Designing a small helical binder for FliS

The site on FliS, a flagellar protein from Alphaproteobacteria, poses a problem of shape and solvation. Its helices present aliphatic and aromatic side chains bordered by charged ones, so a binder has to cover the greasy surface without crowding it or stranding polar groups away from water. All structures and binding outcomes here come from computational prediction, and none is measured.

The target sequence is: MNKYVGKQAYRNSAVSTPRIEDAHGAITVCLDTLLHNLKILADGPDQTSELYGKITSKCLTALYILQTSLDFEKGGVISDNLFKLYEYVKYQVLATSKKEAANLDQAIEVVTEITTTWRSIS

The 65-residue starting binder is: NFESPEDLAEAMERGGPTEVLRAYFHGRDKPEDTIEALEELLEEIEDEDEDLAEALKIILKVMKQ

Modelled complex:
């Protein structure tokens, strides 16, 4: 029996004791983590700080989980497109950490579109 | 500009949650070394981010089915 029904865990992920009940909610948390930390990176935090390393690490961790969770055989073109979009975002995060030219605003737009679409299928 | 978000939205609307979830999860399609790497990542993040760790636990459970 498919148990993905009805329990959107996102409200719970905003509290200190989150409860994520299905795979849809798990991916939503990963997307939210990525988007949240991308926005912090775009604000230009002090790159010598320990906090900067943690923000970058959270972006890359969320991206790794999102990319490795893709099923290319069953997802086809959608999974291919998502992988490429996540690769684009990853390269912007890495370029920022290397103090190279990056477009974090566009990365945020990409992740926002993915997150909004993902949530719409609750 | 970016890849086609309309393709994602269209597939989500036509297939519903089950079909979109198949874009991410098929259980037995993941290589063992990918699952092992994610388990190691879980150990690294459990103390740093409770929400992300919980999400990863659910994802790993699906991958191992």
């Amino acid at each position: 029996m498919n148990k993905y029904v009805g329990k959107q865990a996102y409200r719970n992920s905003a509290v200190s004791t989150p409860r994520i009940e299905d795979a849809h909610g798990a991916i939503t948390v990963c997307l939210d983590t990525l988007l949240h930390n991308l926005k912090i990176l775009a604000d230009g935090p002090d790159q010598t700080s320990e906090l900067y390393g943690k923000i970058t690490s959270k972006c890359l961790t969320a991206l790794y989980i999102l990319q490795t969770s893709l099923d290319f055989e069953k997802g086809g073109v959608i999974s291919d497109n998502l992988f490429k979009l996540y690769e684009y975002v990853k390269y912007q995060v890495l370029a920022t950490s290397k103090k190279e030219a990056a477009n974090l605003d566009q990365a945020i737009e990409v992740v926002t579109e993915i997150t909004t679409t993902w949530r719409s299928i609750s | 500009n970016f890849e086609s978000p309309e393709d994602l939205a269209e597939a989500m609307e036509r297939g519903g949650p089950t079909e979109v979830l198949r874009a991410y999860f098929h259980g037995r399609d993941k290589p063992e070394d990918t699952i092992e790497a994610l388990e190691e990542l879980l150990e690294e993040i459990e103390d740093e981010d409770e929400d992300l760790a919980e999400a990863l636990k659910i994802i790993l459970k699906v991958m191992k089915q």

Each step makes one or more swaps in the binder and is compared with the reference, meaning the best design so far.

Step 1 is p.Leu21Ile + p.Ala55Lys. Binder Leu21 rests against target His24 and Trp118, and binder Ala55 against target Ala26 and Val29. The pair is predicted to diminish binding severely. The variant cannot be placed reliably, so its contacts are unknown. A long, charged lysine plausibly fits badly in an alanine's space, though the branched isoleucine could also contribute.

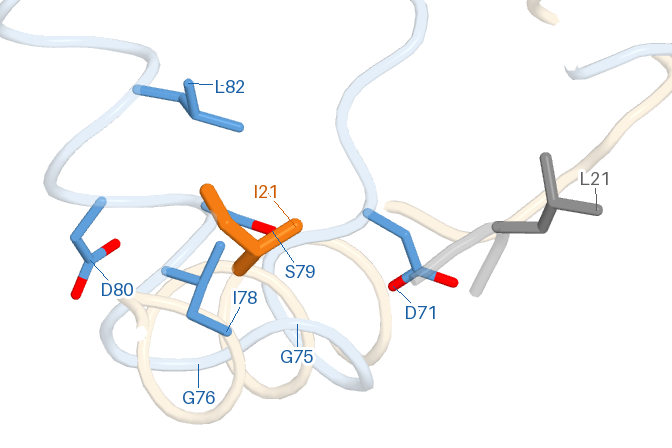
The p.Leu21Ile variant is laid onto the earlier pose near target Ile78, Ser79 and Leu82, with the old side chain gray, the new one orange and target residues blue. Throughout, dashed lines are the polar contacts of just the one model drawn; the text follows the consensus of the predictions, so the two can differ.

Step 2 is p.Phe2Leu + p.Asp49Leu. Binder Phe2 touches target Leu85, Tyr88 and Gln106, while binder Asp49 forms a salt bridge with target Lys58. This variant underperforms in silico. Leu2 meets target Asn81 instead, and Leu49 lies against target Lys58 and Thr61 with no charge to offer. Losing either the aromatic contact or the ion pair could account for the decline.

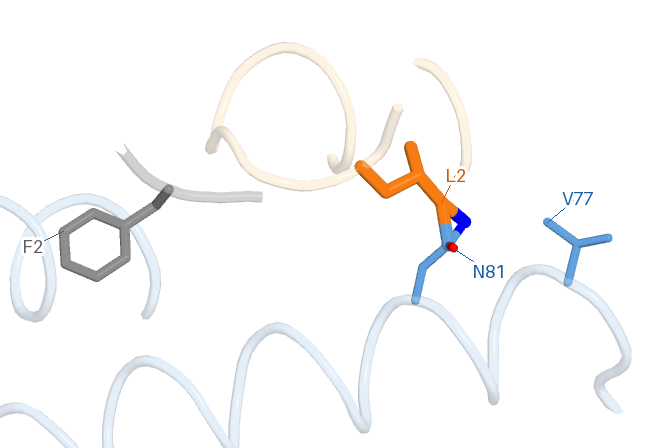
Target Val77 and Asn81 are shown beside p.Phe2Leu, with the old binder laid onto the new pose.

Step 3 is p.Tyr24His + p.Lys30Phe + p.Leu38Ala. Binder Tyr24 sits among target Ile27, Leu66, Ser69, Leu70, Leu82 and Trp118 and hydrogen-bonds to target Tyr86. Binder Lys30 bonds to the target backbone at Thr68 and Leu70, and binder Leu38 covers target Tyr64. The result is predicted to bind more weakly. His24 keeps much of the pocket and bonds to target Ser69 and Tyr86, but Phe30 cannot make the backbone bonds and Ala38 only grazes target Tyr64. The cost may be spread across these changes.

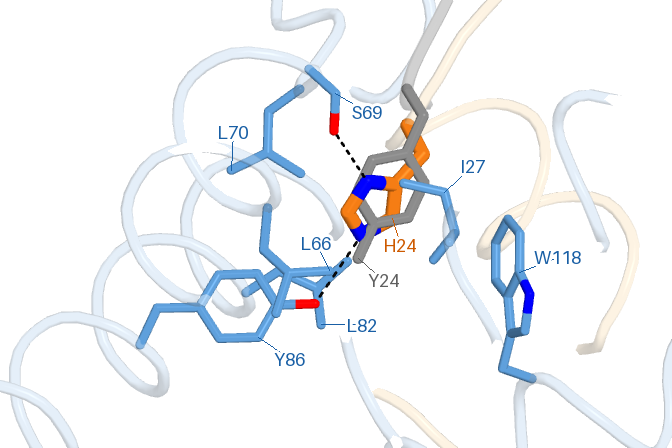
The p.Tyr24His swap is shown among target Ile27, Leu66, Tyr86 and Trp118.

Step 4 is p.Met12Phe + p.Asp29Asn. Binder Met12 touches target Thr117, and binder Asp29 sits close to the like charges of target Asp71 and Glu73. The pair is predicted to be harmless, with no real gain. Phe12 reaches target Ile78, Leu82, Ile114 and Thr117, and Asn29 removes the repulsion. Both look attractive, but contacts slip at binder Phe2 and Phe25, perhaps cancelling any benefit.

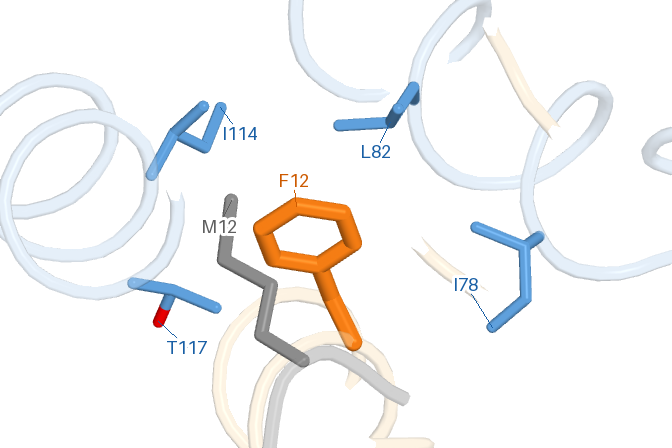
Target Ile78, Leu82, Ile114 and Thr117 surround p.Met12Phe, with the old binder laid onto the new pose.

Step 5 is p.Ala55Ile alone, at the binder alanine facing target Ala26 and Val29. It is predicted to be very harmful. Ile55 adds target Cys30, but binder Leu52 loses that residue, binder Ile59 loses target Ala26, and binder Lys30 loses its bond to target Thr68. The helices probably approach too closely here for a bulky side chain, which would also fit the lysine result.

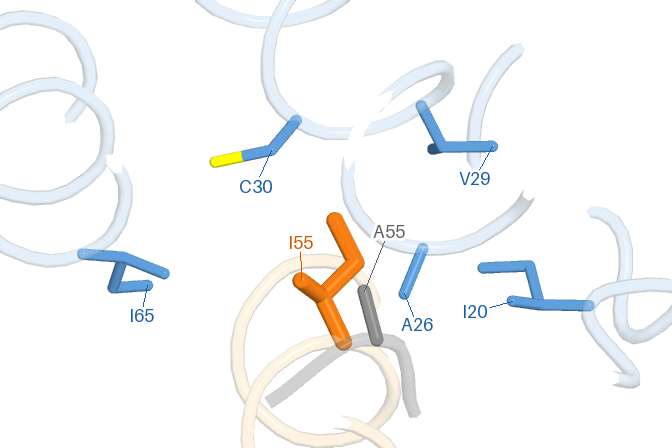
The p.Ala55Ile swap faces target Ala26, Val29 and Cys30.

Step 6 is p.Ala9Leu + p.Val20Leu. Binder Ala9 only brushes target Thr117, and binder Val20 touches target Trp118 and Ile121. The pair is predicted to boost binding and becomes the reference. Leu9 reaches target Leu85, Val110 and Glu113, Leu20 lies against target Leu82, Thr117 and Trp118, and binder Glu3 gains a salt bridge to target Lys84. The longer side chains likely fill spare room, although their separate contributions are unknown.

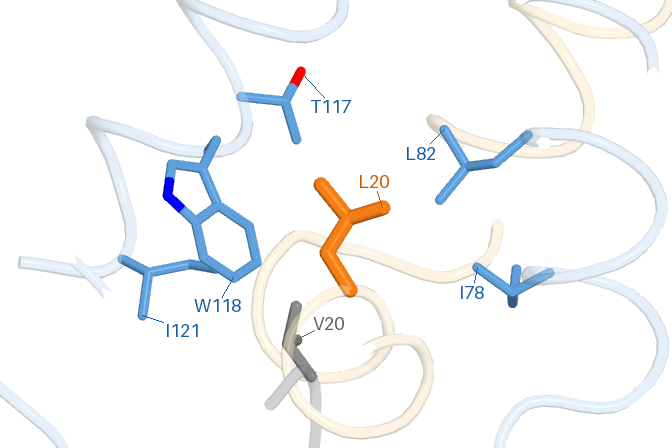
The p.Val20Leu swap appears with target Leu82, Thr117, Trp118 and Ile121.

Step 7 is p.Asp51Glu, where the binder aspartate makes only glancing contact with target Val29. Predicted binding is essentially unchanged, so the reference stays. Glu51 rests more fully on that valine, but an extra methylene apparently buries too little to matter.

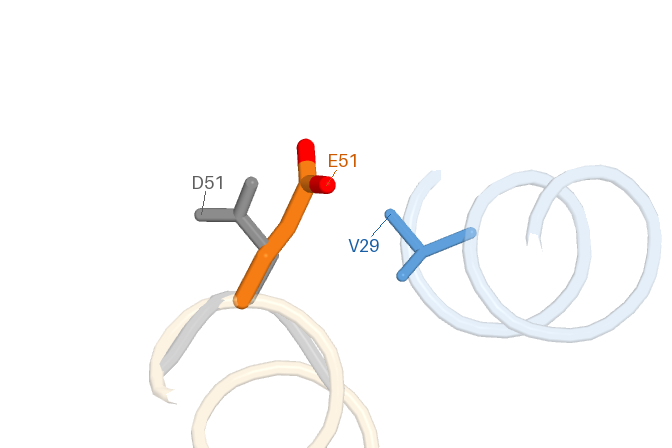
The p.Asp51Glu swap lies beside target Val29.

Step 8 is p.Ala23Gly. Binder Ala23 touches target Ser79 and makes a backbone-to-backbone hydrogen bond with target Asp71. The variant performs about as well as the reference in silico and is not kept. Gly23 retains that bond, and its backbone also bonds to target Ser79, suggesting that the main chain does most of the work here.

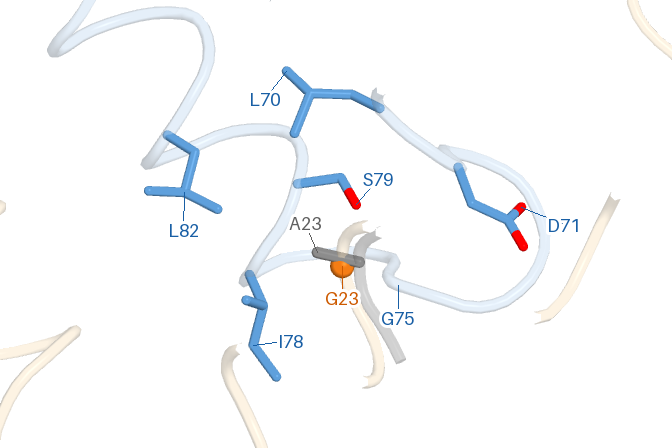
Target Asp71, Ile78 and Ser79 are drawn around p.Ala23Gly.

Step 9 is p.Pro17Leu, at a binder proline touching target Ile121. It is predicted to be harmless but no help, and is left behind. Leu17 touches the same isoleucine while other contacts shuffle, so either nonpolar side chain seems adequate.

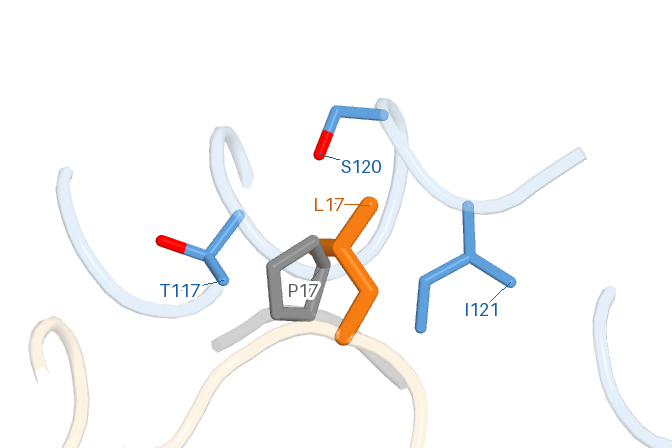
The p.Pro17Leu swap is shown near target Thr117, Ser120 and Ile121.

Step 10 is p.Met12Val. In the current reference, binder Met12 contacts target Ile114. The variant is predicted to bind more tightly and takes over as the reference. Val12 sits against target Asn81 and Leu82. A compact side chain may settle more easily beside the new leucines, though the contacts alone do not explain the gain. Phenylalanine touched more of the target in step 4 without an overall benefit.

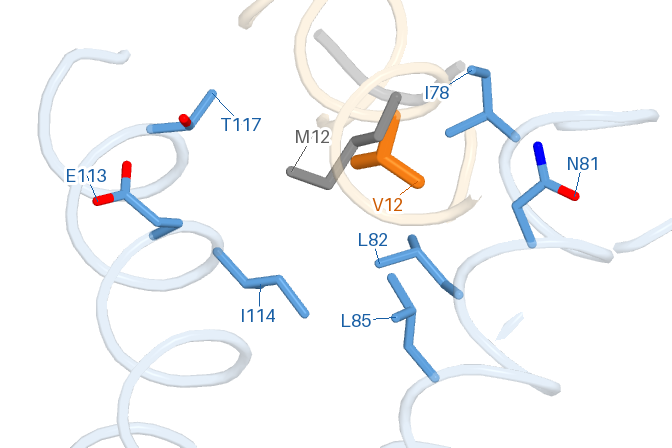
The p.Met12Val swap is shown with target Asn81, Leu82 and Ile114.

Step 11 is p.Leu20Phe + p.Glu48Asp + p.Leu56Glu. Binder Leu20 contacts target Leu82, Thr117 and Trp118, binder Glu48 has no lasting partner on the target, and binder Leu56 touches target Ile65. This combination underperforms badly in silico. Phe20 adds target Ile121, Asp48 skims target Lys58, and Glu56 remains against target Ile65, which binder Leu52 now loses. A carboxylate pressed onto a hydrophobic surface is the likeliest cause, but crowding by the phenylalanine is also possible.

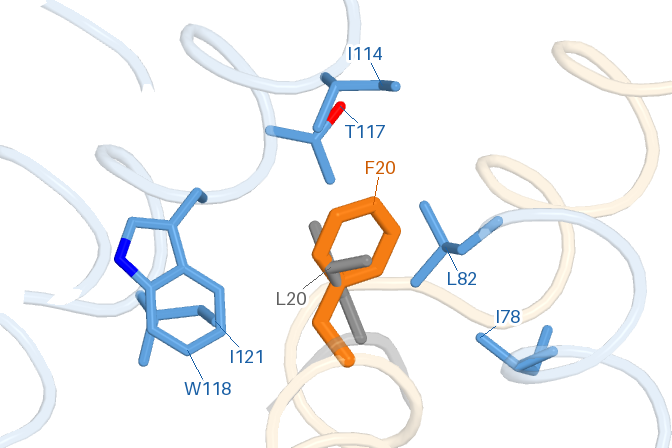
Target Leu82, Thr117, Trp118 and Ile121 flank p.Leu20Phe.

Step 12 is p.Pro5Ile + p.Met63His. Binder Pro5 rests on target Tyr88, and binder Met63 on target Thr68. Together the swaps are predicted to diminish binding. Ile5 spreads across target Leu85, Tyr88 and Gln106, and His63 moves to target Ser69, but the salt bridge from binder Glu3 to target Lys84 disappears. Proline often suits the start of a helix, so replacing it may shift that end of the binder, though histidine could share the blame.

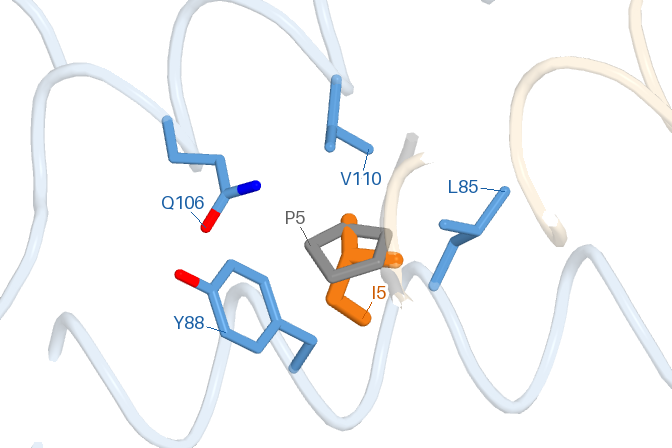
The p.Pro5Ile swap faces target Leu85, Tyr88 and Gln106.

Step 13 is p.Leu9Phe + p.His26Glu. Binder Leu9 touches target Leu85 and Glu113, and binder His26 touches target Asp71 and Lys74. The pair is predicted to be harmful. Neither new residue holds a consistent contact with the target. The rigid ring may not fit where leucine does, and the glutamate may be repelled by target Asp71.

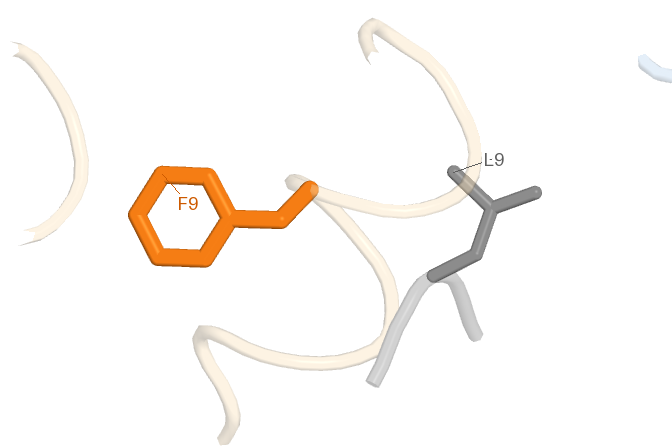
The p.Leu9Phe swap is shown with the old binder laid onto the new pose and no target residue near enough to draw.

Step 14 applies p.Asp51Glu to the reference that now carries Val12, where binder Asp51 still just grazes target Val29. Predicted binding stays about level, and the swap is not kept. Glu51 again leans on that valine, so either acid seems acceptable.

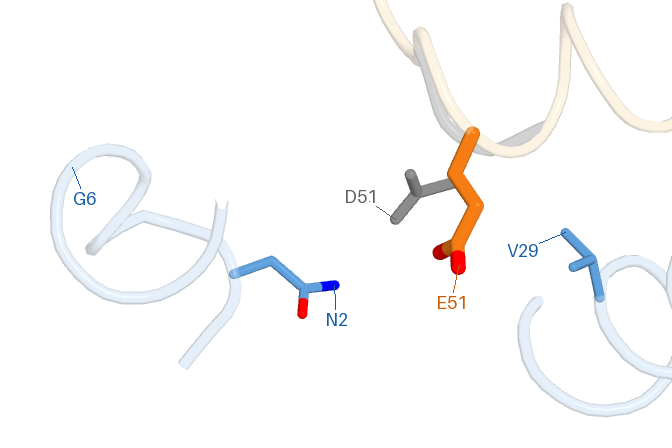
The p.Asp51Glu swap is drawn with target Asn2, Gly6 and Val29.

Step 15 is p.Ala23Ile + p.Asp49Thr. Binder Ala23 lies against target Ser79 with its backbone bonded to target Asp71, and binder Asp49 pairs with target Lys58. The variant is predicted to bind far more weakly. Ile23 keeps the backbone bond but reaches target Ile78 and Leu82, and binder Leu20 loses the latter. Thr49 touches the lysine without a salt bridge. Crowding at binder position 23 and the lost ion pair may both contribute.

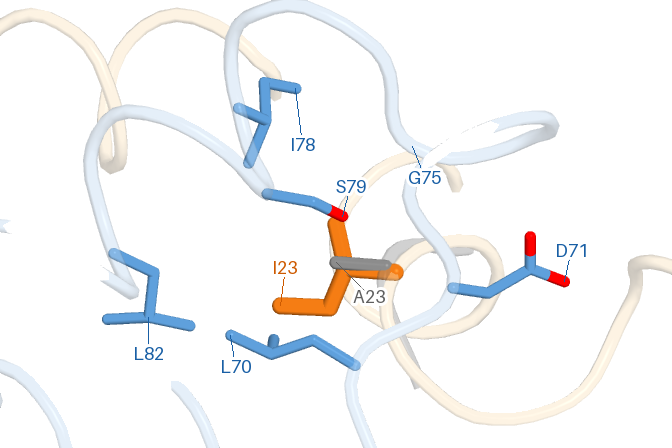
Target Asp71, Ile78, Ser79 and Leu82 surround p.Ala23Ile.

Step 16 is p.Leu20Gln, at the binder leucine contacting target Leu82, Thr117 and Trp118. It roughly matches the reference in silico and is not adopted. Gln20 retains target Thr117 and Trp118, while binder Tyr24 picks up target Leu82 and the binder Ala23 backbone bonds to target Ser79. Those adjustments may offset the added polarity, so this position does not appear to require a purely hydrophobic residue.

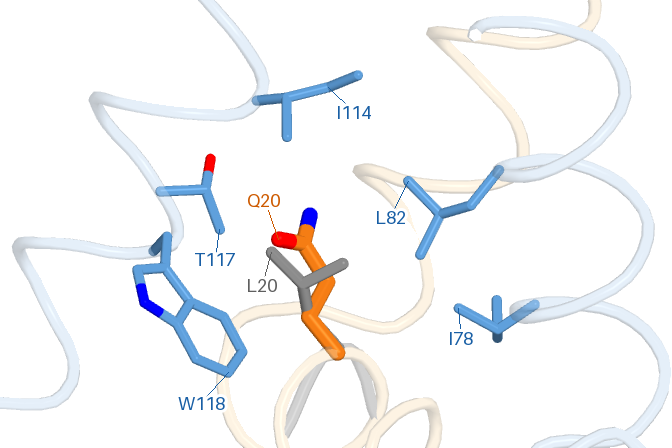
The p.Leu20Gln swap appears with target Leu82, Thr117 and Trp118.

Step 17 is p.Phe25Glu + p.Arg28Glu + p.Leu41Met. Binder Phe25 touches target Ile20, Ala23, His24 and Trp118, binder Arg28 has no persistent target contact, and binder Leu41 meets target Thr61 and Ile65. The combination outperforms in silico and becomes the reference. Glu25 lies against target Lys74, Glu28 stays clear of the target, and Met41 contacts target Thr61 and Tyr64. An acid near the lysine and a flexible methionine beside the tyrosine could both help, but no swap is isolated.

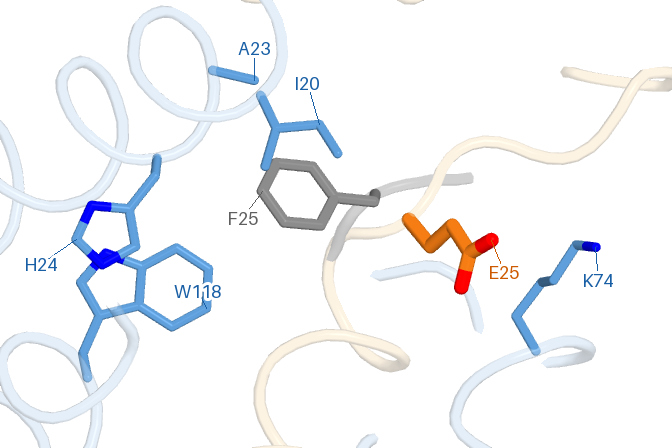
The p.Phe25Glu swap is shown with target Ile20, Ala23, His24, Lys74 and Trp118.

The best design overall carries p.Ala9Leu + p.Met12Val + p.Val20Leu + p.Phe25Glu + p.Arg28Glu + p.Leu41Met. It far outperforms the start in silico, and its interface is predicted with confidence.

Its sequence is: NFESPEDLLEAVERGGPTELLRAYEHGEDKPEDTIEALEEMLEEIEDEDEDLAEALKIILKVMKQ

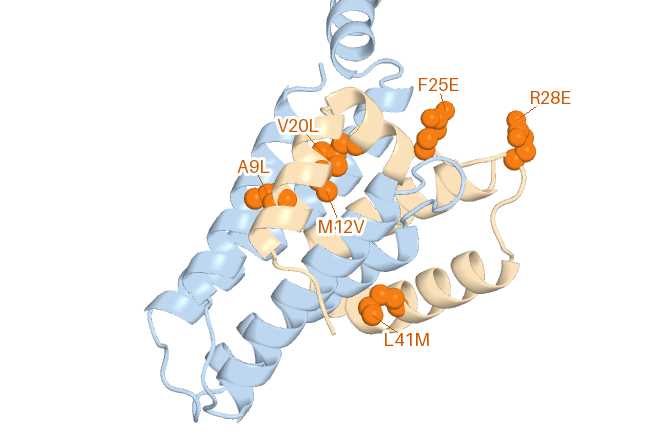
The final complex shows the target in pale blue, the binder in pale orange and the side chains that differ from the start as orange spheres.

For this target, the predictions favor moderately sized nonpolar side chains across target Leu82, Leu85 and Trp118, supplied by binder Leu9, Val12, Leu20 and Leu21, with glutamine tolerated at position 20. Binder Tyr24 fills the pocket around target Leu66 and Leu70 and bonds to target Tyr86, while binder Phe2 and Pro5 cover target Tyr88. Binder Leu38, Met41, Leu52 and Leu56 extend the nonpolar face over target Cys30, Thr61, Tyr64 and Ile65. At the edges, the favored designs place binder Glu3, Glu25 and Asp49 by target Lys84, Lys74 and Lys58, respectively.

The predictions also favor small residues where the chains come close: alanine at binder position 55, and alanine or glycine at 23, whose backbone bonds to target Asp71. Bulk at 55 is the clearest thing to avoid. Bulk at 23, an aromatic ring at 9, an acid at 26 or 56, and loss of the acid at 49 also look unfavorable, although each is seen only alongside other swaps.